Scientist: The target is a DUF4258 domain-containing protein from a Syntrophomonadaceae bacterium.

Target sequence: MDIVVSQHAIKRYRKRTFSFDQSDQEVEALLANVVQKGQILSRRPGDVWELKYRDSYVVVDIDIDSDKVTVITFLGDQVYRRWAKKKEIMPRYVPRKVAR

Starting minibinder: MSERERRLVRRTLRRLRRLLEKENLKLSEIIEVLDDFIRESRSEFARSITQKFKNAIQKFPNASSSSLKRMVREFEEAFLEDLAEFMGFTPADQ

Predicted starting complex, target first:
């Protein structure tokens, strides 16, 4: 299994944890650890999955053909996850901001 | 989000921006703004983000004024982005 951590996920982790004393390399290892040790919580559309390890929640893309898992984004902790799920329930009339 | 909460958020952001204008920003001045917001906000989400930043910045009691300003700018950016999503402007990806 090959684990790839996106720059977007690293940026989100820093913003949502205020990681002022961790290198990008340390953050990458932490997010990869969620893939290695975490549990699947739910499936999202498009072969996208939500994983949890302790109080860290991520969204991953699983490419079965290449045996590759990409960490697309870091959701945050339980509080952030609940907030994200509320947005999914109410999304239709919300103007979208361009991602990234 | 209520009109009261919107006013509180705007006032808090203005206070943070005024902190960035100071020549010698002190950690205690940042904490005062954060504590006022945590006390007054009705949003569990907004209080949680603010408390996380408060906990993080307190790890650096000897940080220089310039380092404190960098941290405040990062908080302001994160706070605005997440509140924009809360206020109904959702990013295309998560």
């Amino acid at each position: 299994m090959d684990i790839v951590v996106s720059q977007h996920a690293i940026k989100r982790y820093r913003k949502r944890t205020f990681s002022f004393d961790q290198s990008d390399q340390e953050v990458e290892a932490l997010l990869a650890n969620v893939v290695q040790k975490g549990q699947i919580l739910s499936r999202r559309p498009g072969d996208v999955w939500e994983l949890k390890y302790r109080d860290s929640y991520v969204v991953v893309d699983i490419d079965i053909d290449s045996d590759k898992v990409t960490v697309i984004t870091f959701l945050g902790d339980q509080v952030y996850r609940r907030w994200a799920k509320k947005k999914e329930i109410m999304p239709r009339y919300v103007p979208r901001k361009v991602a990234r | 989000m209520s009109e009261r909460e919107r006013r509180l958020v705007r006032r808090t952001l203005r206070r943070l921006r005024r902190l960035l204008e100071k020549e010698n920003l002190k950690l205690s001045e940042i904490i005062e703004v954060l504590d006022d917001f945590i006390r007054e906000s009705r949003s569990e989400f907004a209080r949680s983000i603010t408390q996380k930043f408060k906990n993080a910045i307190q790890k650096f009691p000897n940080a220089s004024s310039s380092s404190l300003k960098r941290m405040v700018r990062e908080f302001e950016e994160a706070f605005l982005e997440d509140l924009a999503e809360f206020m109904g402007f959702t990013p295309a990806d998560q």

Colleague: All structures and changes in binding discussed here are computed predictions, not measurements.

Scientist: What does E77D do? The binder's E77, in helix 4, has no steady contact with the target.

Colleague: Predicted affinity is about the same. The pose shifts and the aspartate forms a salt bridge with target K15, to no evident benefit. The starting design remains the reference.

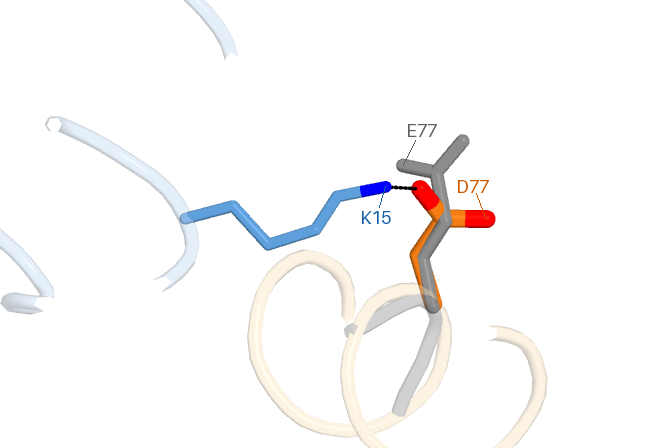
E77D near target K15, with the old side chain gray, the new one orange and target residues blue. Only one of the repeated predictions is pictured each time, with dashes for its possible hydrogen bonds; only those that persist from model to model count as bonds in the text.

Scientist: And A78K? That helix 4 alanine packs against target K15 and F18.

Colleague: It lowers predicted affinity. The mutant has no reliable pose, so I can only infer that a long, positive side chain fits poorly beside the target's lysine.

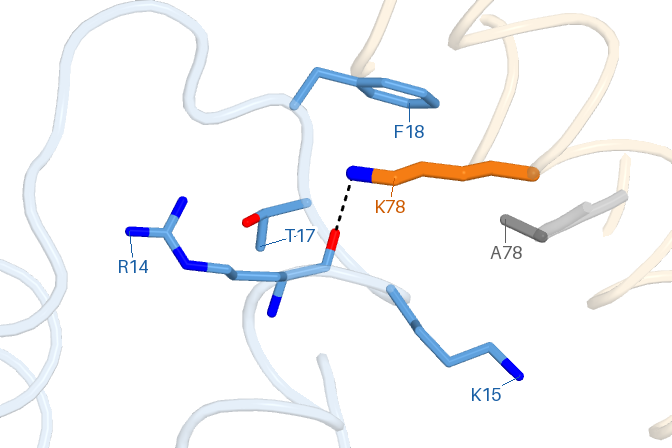
A78K with target R14, K15, T17 and F18.

Scientist: Take S48H/F75M/T90S. In helix 3, S48 touches target V79; in helix 4, F75 rests on target F18; and T90, in a loop, grazes target R96.

Colleague: Predicted affinity is higher, and this becomes the reference. H48 hydrogen-bonds to target D77 and packs against D77, V79 and Y80. M75 and S90 make no steady contact, and binder I49 and A78 lose target F18 and K15, respectively. The histidine's longer reach may help, but the substitutions come together, so none can take the credit.

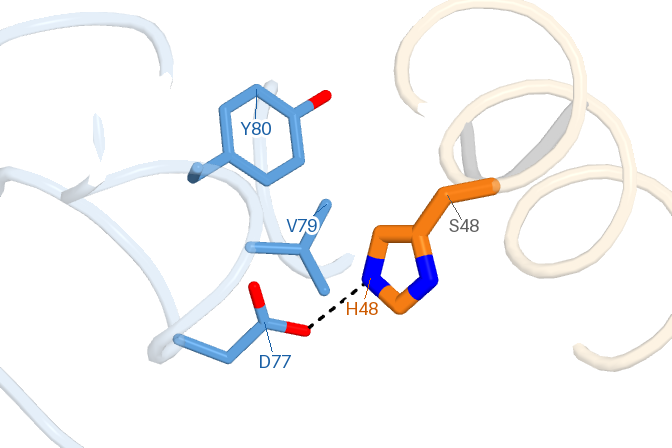
S48H with target D77, V79 and Y80.

Scientist: What about E77D on this reference, where the glutamate just brushes target K15?

Colleague: Predicted affinity hardly moves. The aspartate also only skims K15, so it is not kept.

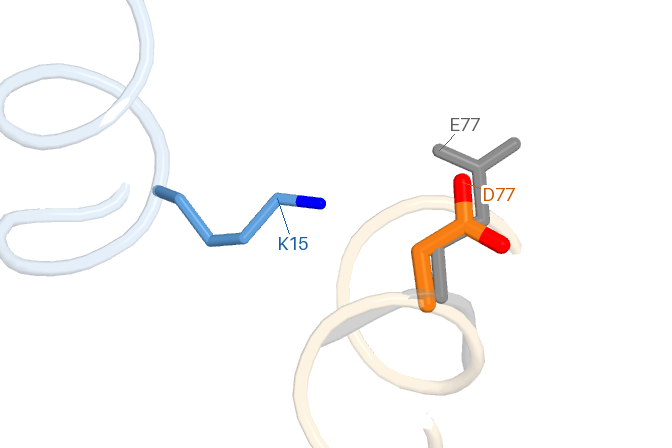
E77D near target K15, with the old binder laid onto the new pose.

Scientist: F45R? The binder's F45, in helix 3, lies against target Y80 and W83.

Colleague: Here predicted affinity is lower. Arginine keeps W83 but loses Y80, although binder I49 regains target F18. That aromatic patch probably prefers a nonpolar partner to a charged one.

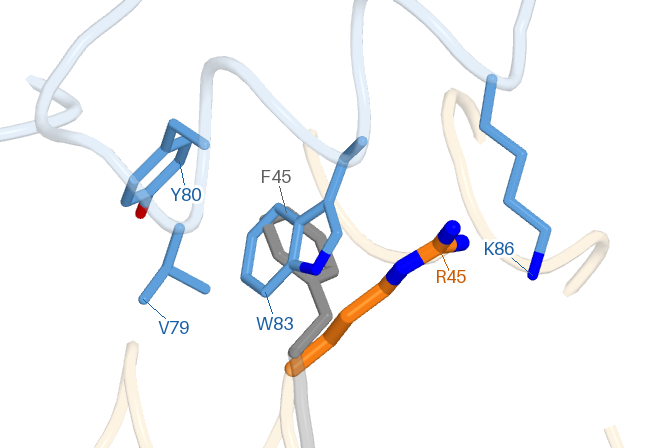
F45R with target V79, Y80, W83 and K86.

Scientist: How does I49K fare? The isoleucine, also in helix 3, packs against target Y80.

Colleague: Predicted affinity is essentially unchanged, so the reference stands. Lysine contacts target F18 and Y80 and hydrogen-bonds to Y80, while binder A78 regains target K15. Its carbon chain may stand in for isoleucine, but the added contacts bring no net gain.

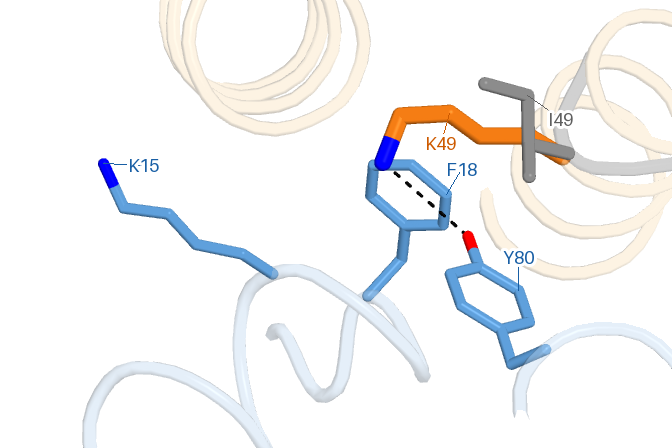
I49K with target K15, F18 and Y80.

Scientist: Consider M87F, at a helix 4 position with no steady hold on the target.

Colleague: This mutant has higher predicted affinity and is the new reference. The phenylalanine makes no steady contact either, but the pose shifts. Binder I49 and A56 gain target F18, and K52 gains Y80, while binder A56, F60 and M71 lose target F20. The effect may be indirect, through the binder's own packing; the contacts alone don't explain it.

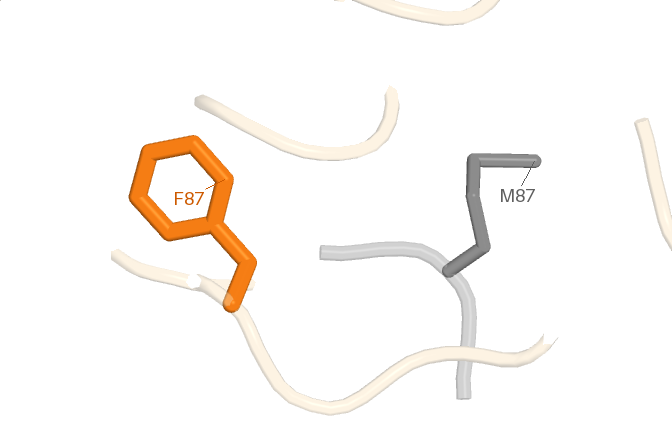
M87F, with the old binder laid onto the new pose and no target residue close enough to draw.

Scientist: What happens with K52P? That helix 3 lysine lies along target F18 and Y80 and forms a salt bridge with target D77.

Colleague: Predicted affinity is far lower, and no pose can be trusted. Proline cannot form the salt bridge and lacks the backbone hydrogen-bond donor a helix needs, so it probably also distorts this binding helix.

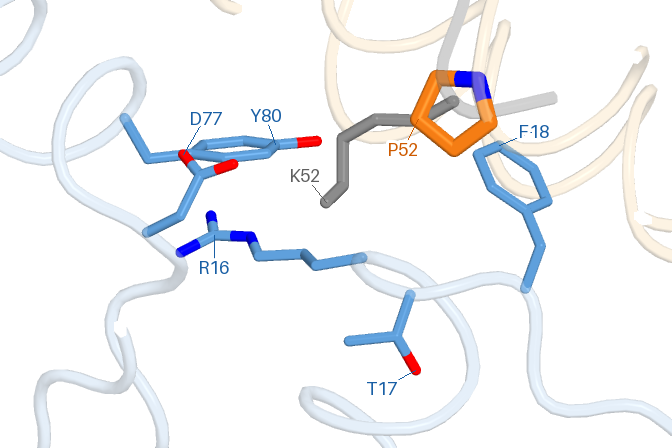
K52P with target R16, T17, F18, D77 and Y80.

Scientist: And F45L, replacing the ring that meets target Y80 and W83?

Colleague: Predicted affinity comes out higher, so the leucine is carried forward. It keeps both contacts. Binder E44 gains a hydrogen bond to target W83, H48 gains Y80 and F53 gains F20, while binder K52, A56 and M75 lose target Y80, F18 and F20, respectively. Unlike arginine, leucine keeps the site nonpolar, and its smaller size may let the helix settle better.

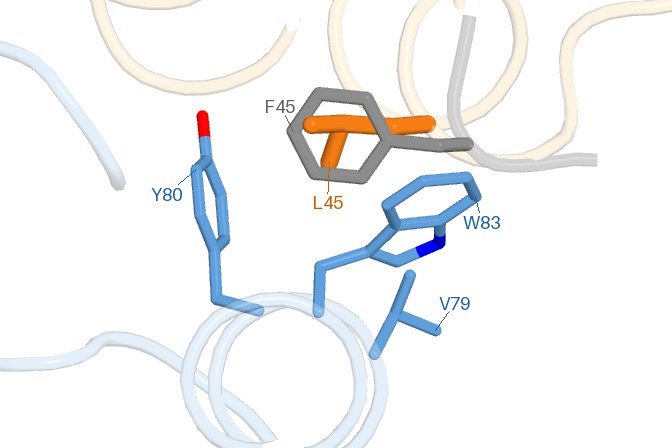
F45L with target V79, Y80 and W83, with the old binder laid onto the new pose.

Scientist: D82T? The binder's D82, in helix 4, has a salt bridge with target R16 and both touches and hydrogen-bonds to target Y80.

Colleague: There is little change in predicted affinity, and the aspartate stays. Threonine scarcely reaches either residue, and binder F86 loses target Y80. Those polar bonds seem dispensable, perhaps because they only repay the cost of stripping water from a charge.

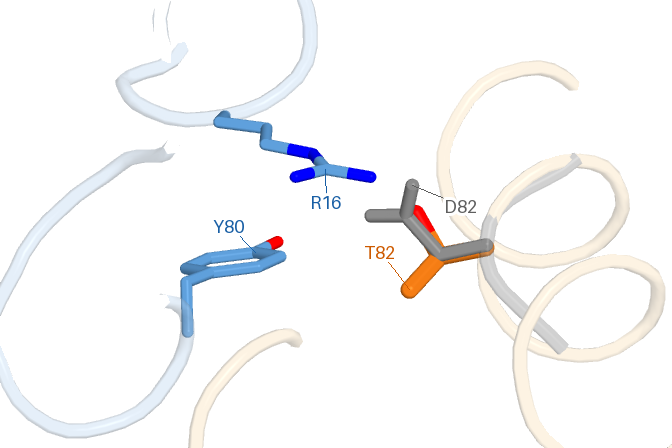
D82T with target R16 and Y80.

Scientist: How about F53V? This helix 3 phenylalanine contacts target F18 and F20.

Colleague: It leaves predicted affinity much lower. Valine keeps only F18, and binder M75 loses its contact with that residue. The large ring probably bridges the target loop's phenylalanines in a way that valine, which also suits helices less well, cannot.

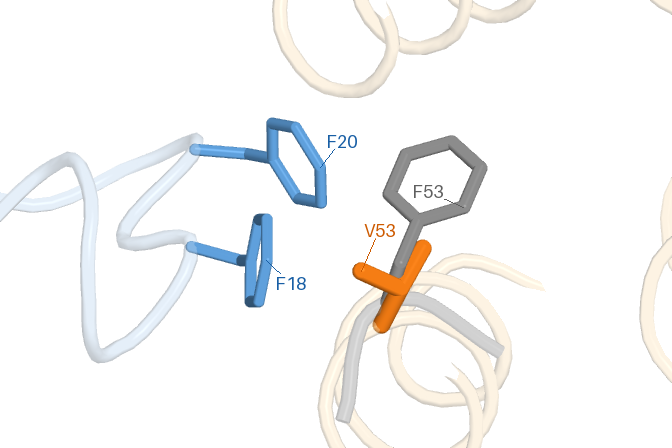
F53V with target F18 and F20.

Scientist: What of D82M, at the aspartate bonded to target R16 and Y80?

Colleague: Predicted affinity is far lower. Methionine finds no steady contact, and binder E85 loses its salt bridge with target K87. Since threonine is tolerated, lost charge alone is an unlikely cause. A longer, nonpolar side chain may fit this polar spot badly.

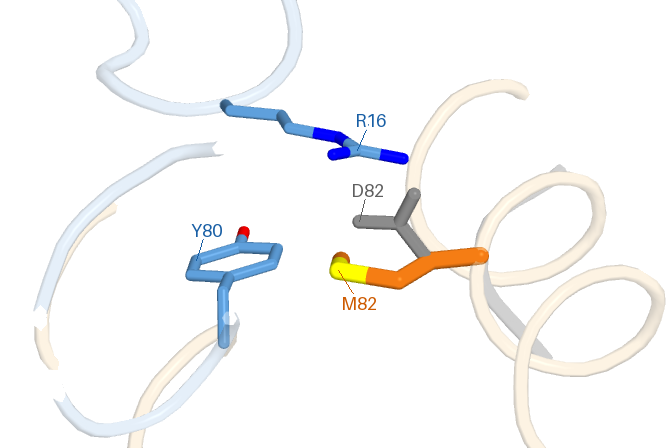
D82M with target R16 and Y80.

Scientist: Now E44D/I49E/E81Q. In helix 3, E44 pairs with target R82 and hydrogen-bonds to W83, and I49 packs against target F18 and Y80. In helix 4, E81 pairs with target K15.

Colleague: Together they give a much lower predicted affinity. The pose shifts, D44 has no steady contact, and Q81 hydrogen-bonds to K15. E49 keeps Y80 but sits near the like charge of target D77. Binder K52 gains a hydrogen bond to the backbone of target R16, while binder H48, E85 and F86 lose target Y80, K87 and R16, respectively. Repulsion at 49 would fit with lysine being tolerated there, but the shorter acid at 44 could matter too.

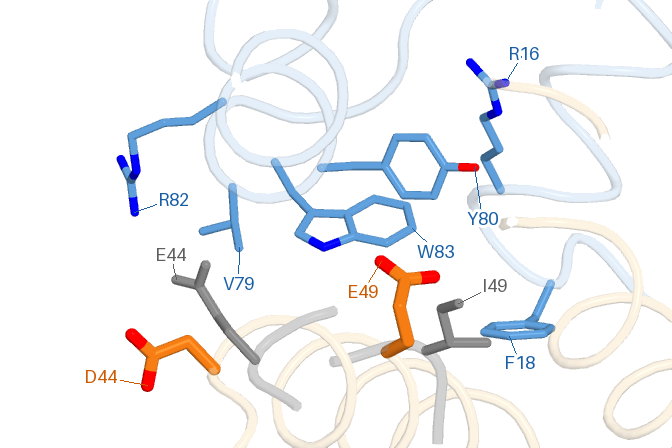
I49E and E44D with target R16, F18, V79, Y80, R82 and W83.

Scientist: And E77N/E81G/F87Y, all in helix 4? E77 grazes target K15, E81 forms a salt bridge with it, and F87 by now rests on target W83.

Colleague: Predicted affinity stays about level, and the reference holds. N77 still grazes K15 and Y87 keeps W83, but G81 has no steady contact and binder E85 loses its salt bridge with target R12. The bridge to K15 looks expendable, unless the substitutions offset one another.

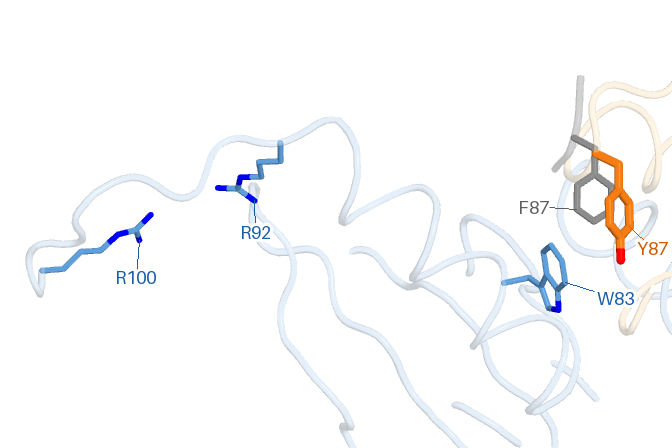
F87Y with target W83, R92 and R100.

Scientist: What does E77D do in this background, with the glutamate still only skimming target K15?

Colleague: It makes no real difference to predicted affinity. The aspartate has no steady contact, and binder F86 loses target K87. Position 77 seems too peripheral to matter much.

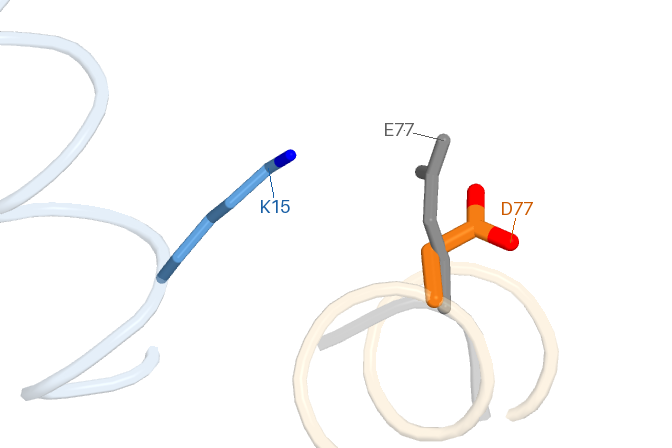
E77D near target K15.

Scientist: F86Y? The binder's F86, in helix 4, nestles among target R16, Y80, W83 and K87.

Colleague: Predicted affinity is lower. Tyrosine hydrogen-bonds to R16 and packs against target Y80, W83, A84 and K87. The hydroxyl may crowd the site or cost more to bury than its bond returns.

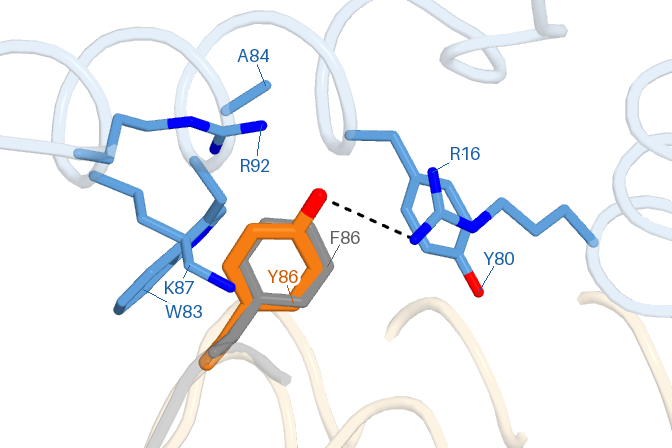
F86Y with target R16, Y80, W83, A84, K87 and R92.

Scientist: And F86A, at that same ring?

Colleague: Far lower predicted affinity results. Alanine touches only target W83. Binder E44 and F87 lose their contacts with W83, and E85 loses its bridge to target R12. Removing the ring probably leaves a cavity and loosens the surrounding interface.

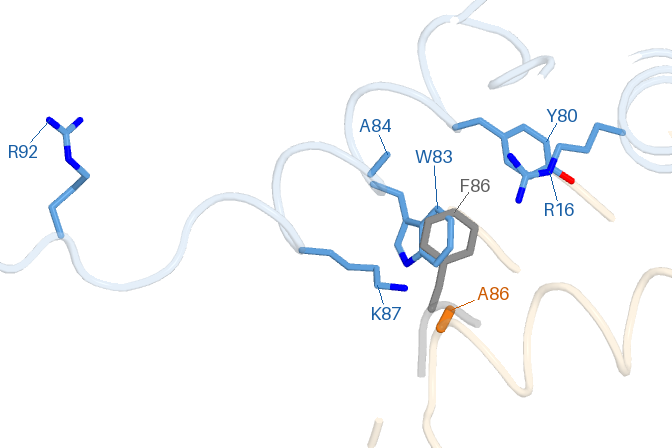
F86A with target R16, Y80, W83, A84, K87 and R92.

Scientist: Which design is best overall?

Colleague: The one carrying F45L/S48H/F75M/M87F/T90S. Its modelled interface is confident, and its predicted affinity is far higher than the starting design's.

Final sequence: MSERERRLVRRTLRRLRRLLEKENLKLSEIIEVLDDFIRESRSELARHITQKFKNAIQKFPNASSSSLKRMVREMEEAFLEDLAEFFGFSPADQ

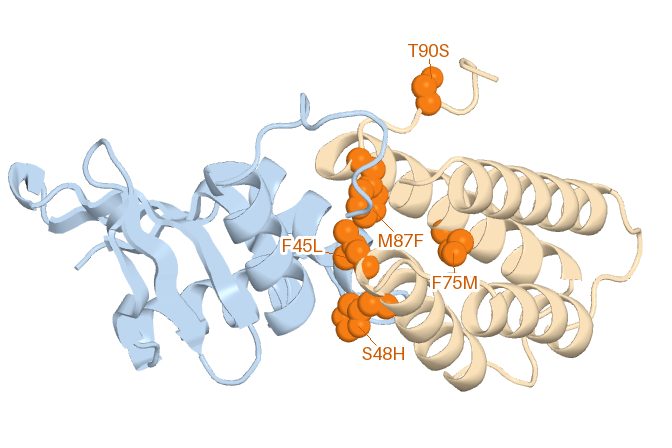
The whole final complex, with the target pale blue, the binder pale orange and side chains that differ from the start as orange spheres.

Scientist: So what does this target want from a binder?

Colleague: The predictions favor nonpolar cover for its aromatic residues, supplied by helices 3 and 4. That means phenylalanine at binder 53 against target F18 and F20, phenylalanine at 86 among target R16, Y80, W83 and K87, and leucine at 45 against target Y80 and W83. They also favor phenylalanine over methionine at binder 87, alanine over lysine at 78, and a short polar residue at 82. Binder H48 and K52 complement target D77, though histidine's own contribution is not isolated. Salt bridges from binder 77, 81 and 82 appear to add little.

The predictions argue against shrinking the binder's rings at 53 or 86, adding a hydroxyl at 86, and placing arginine at 45, proline at 52 or methionine at 82. An acid at 49, near target D77, is probably best avoided too.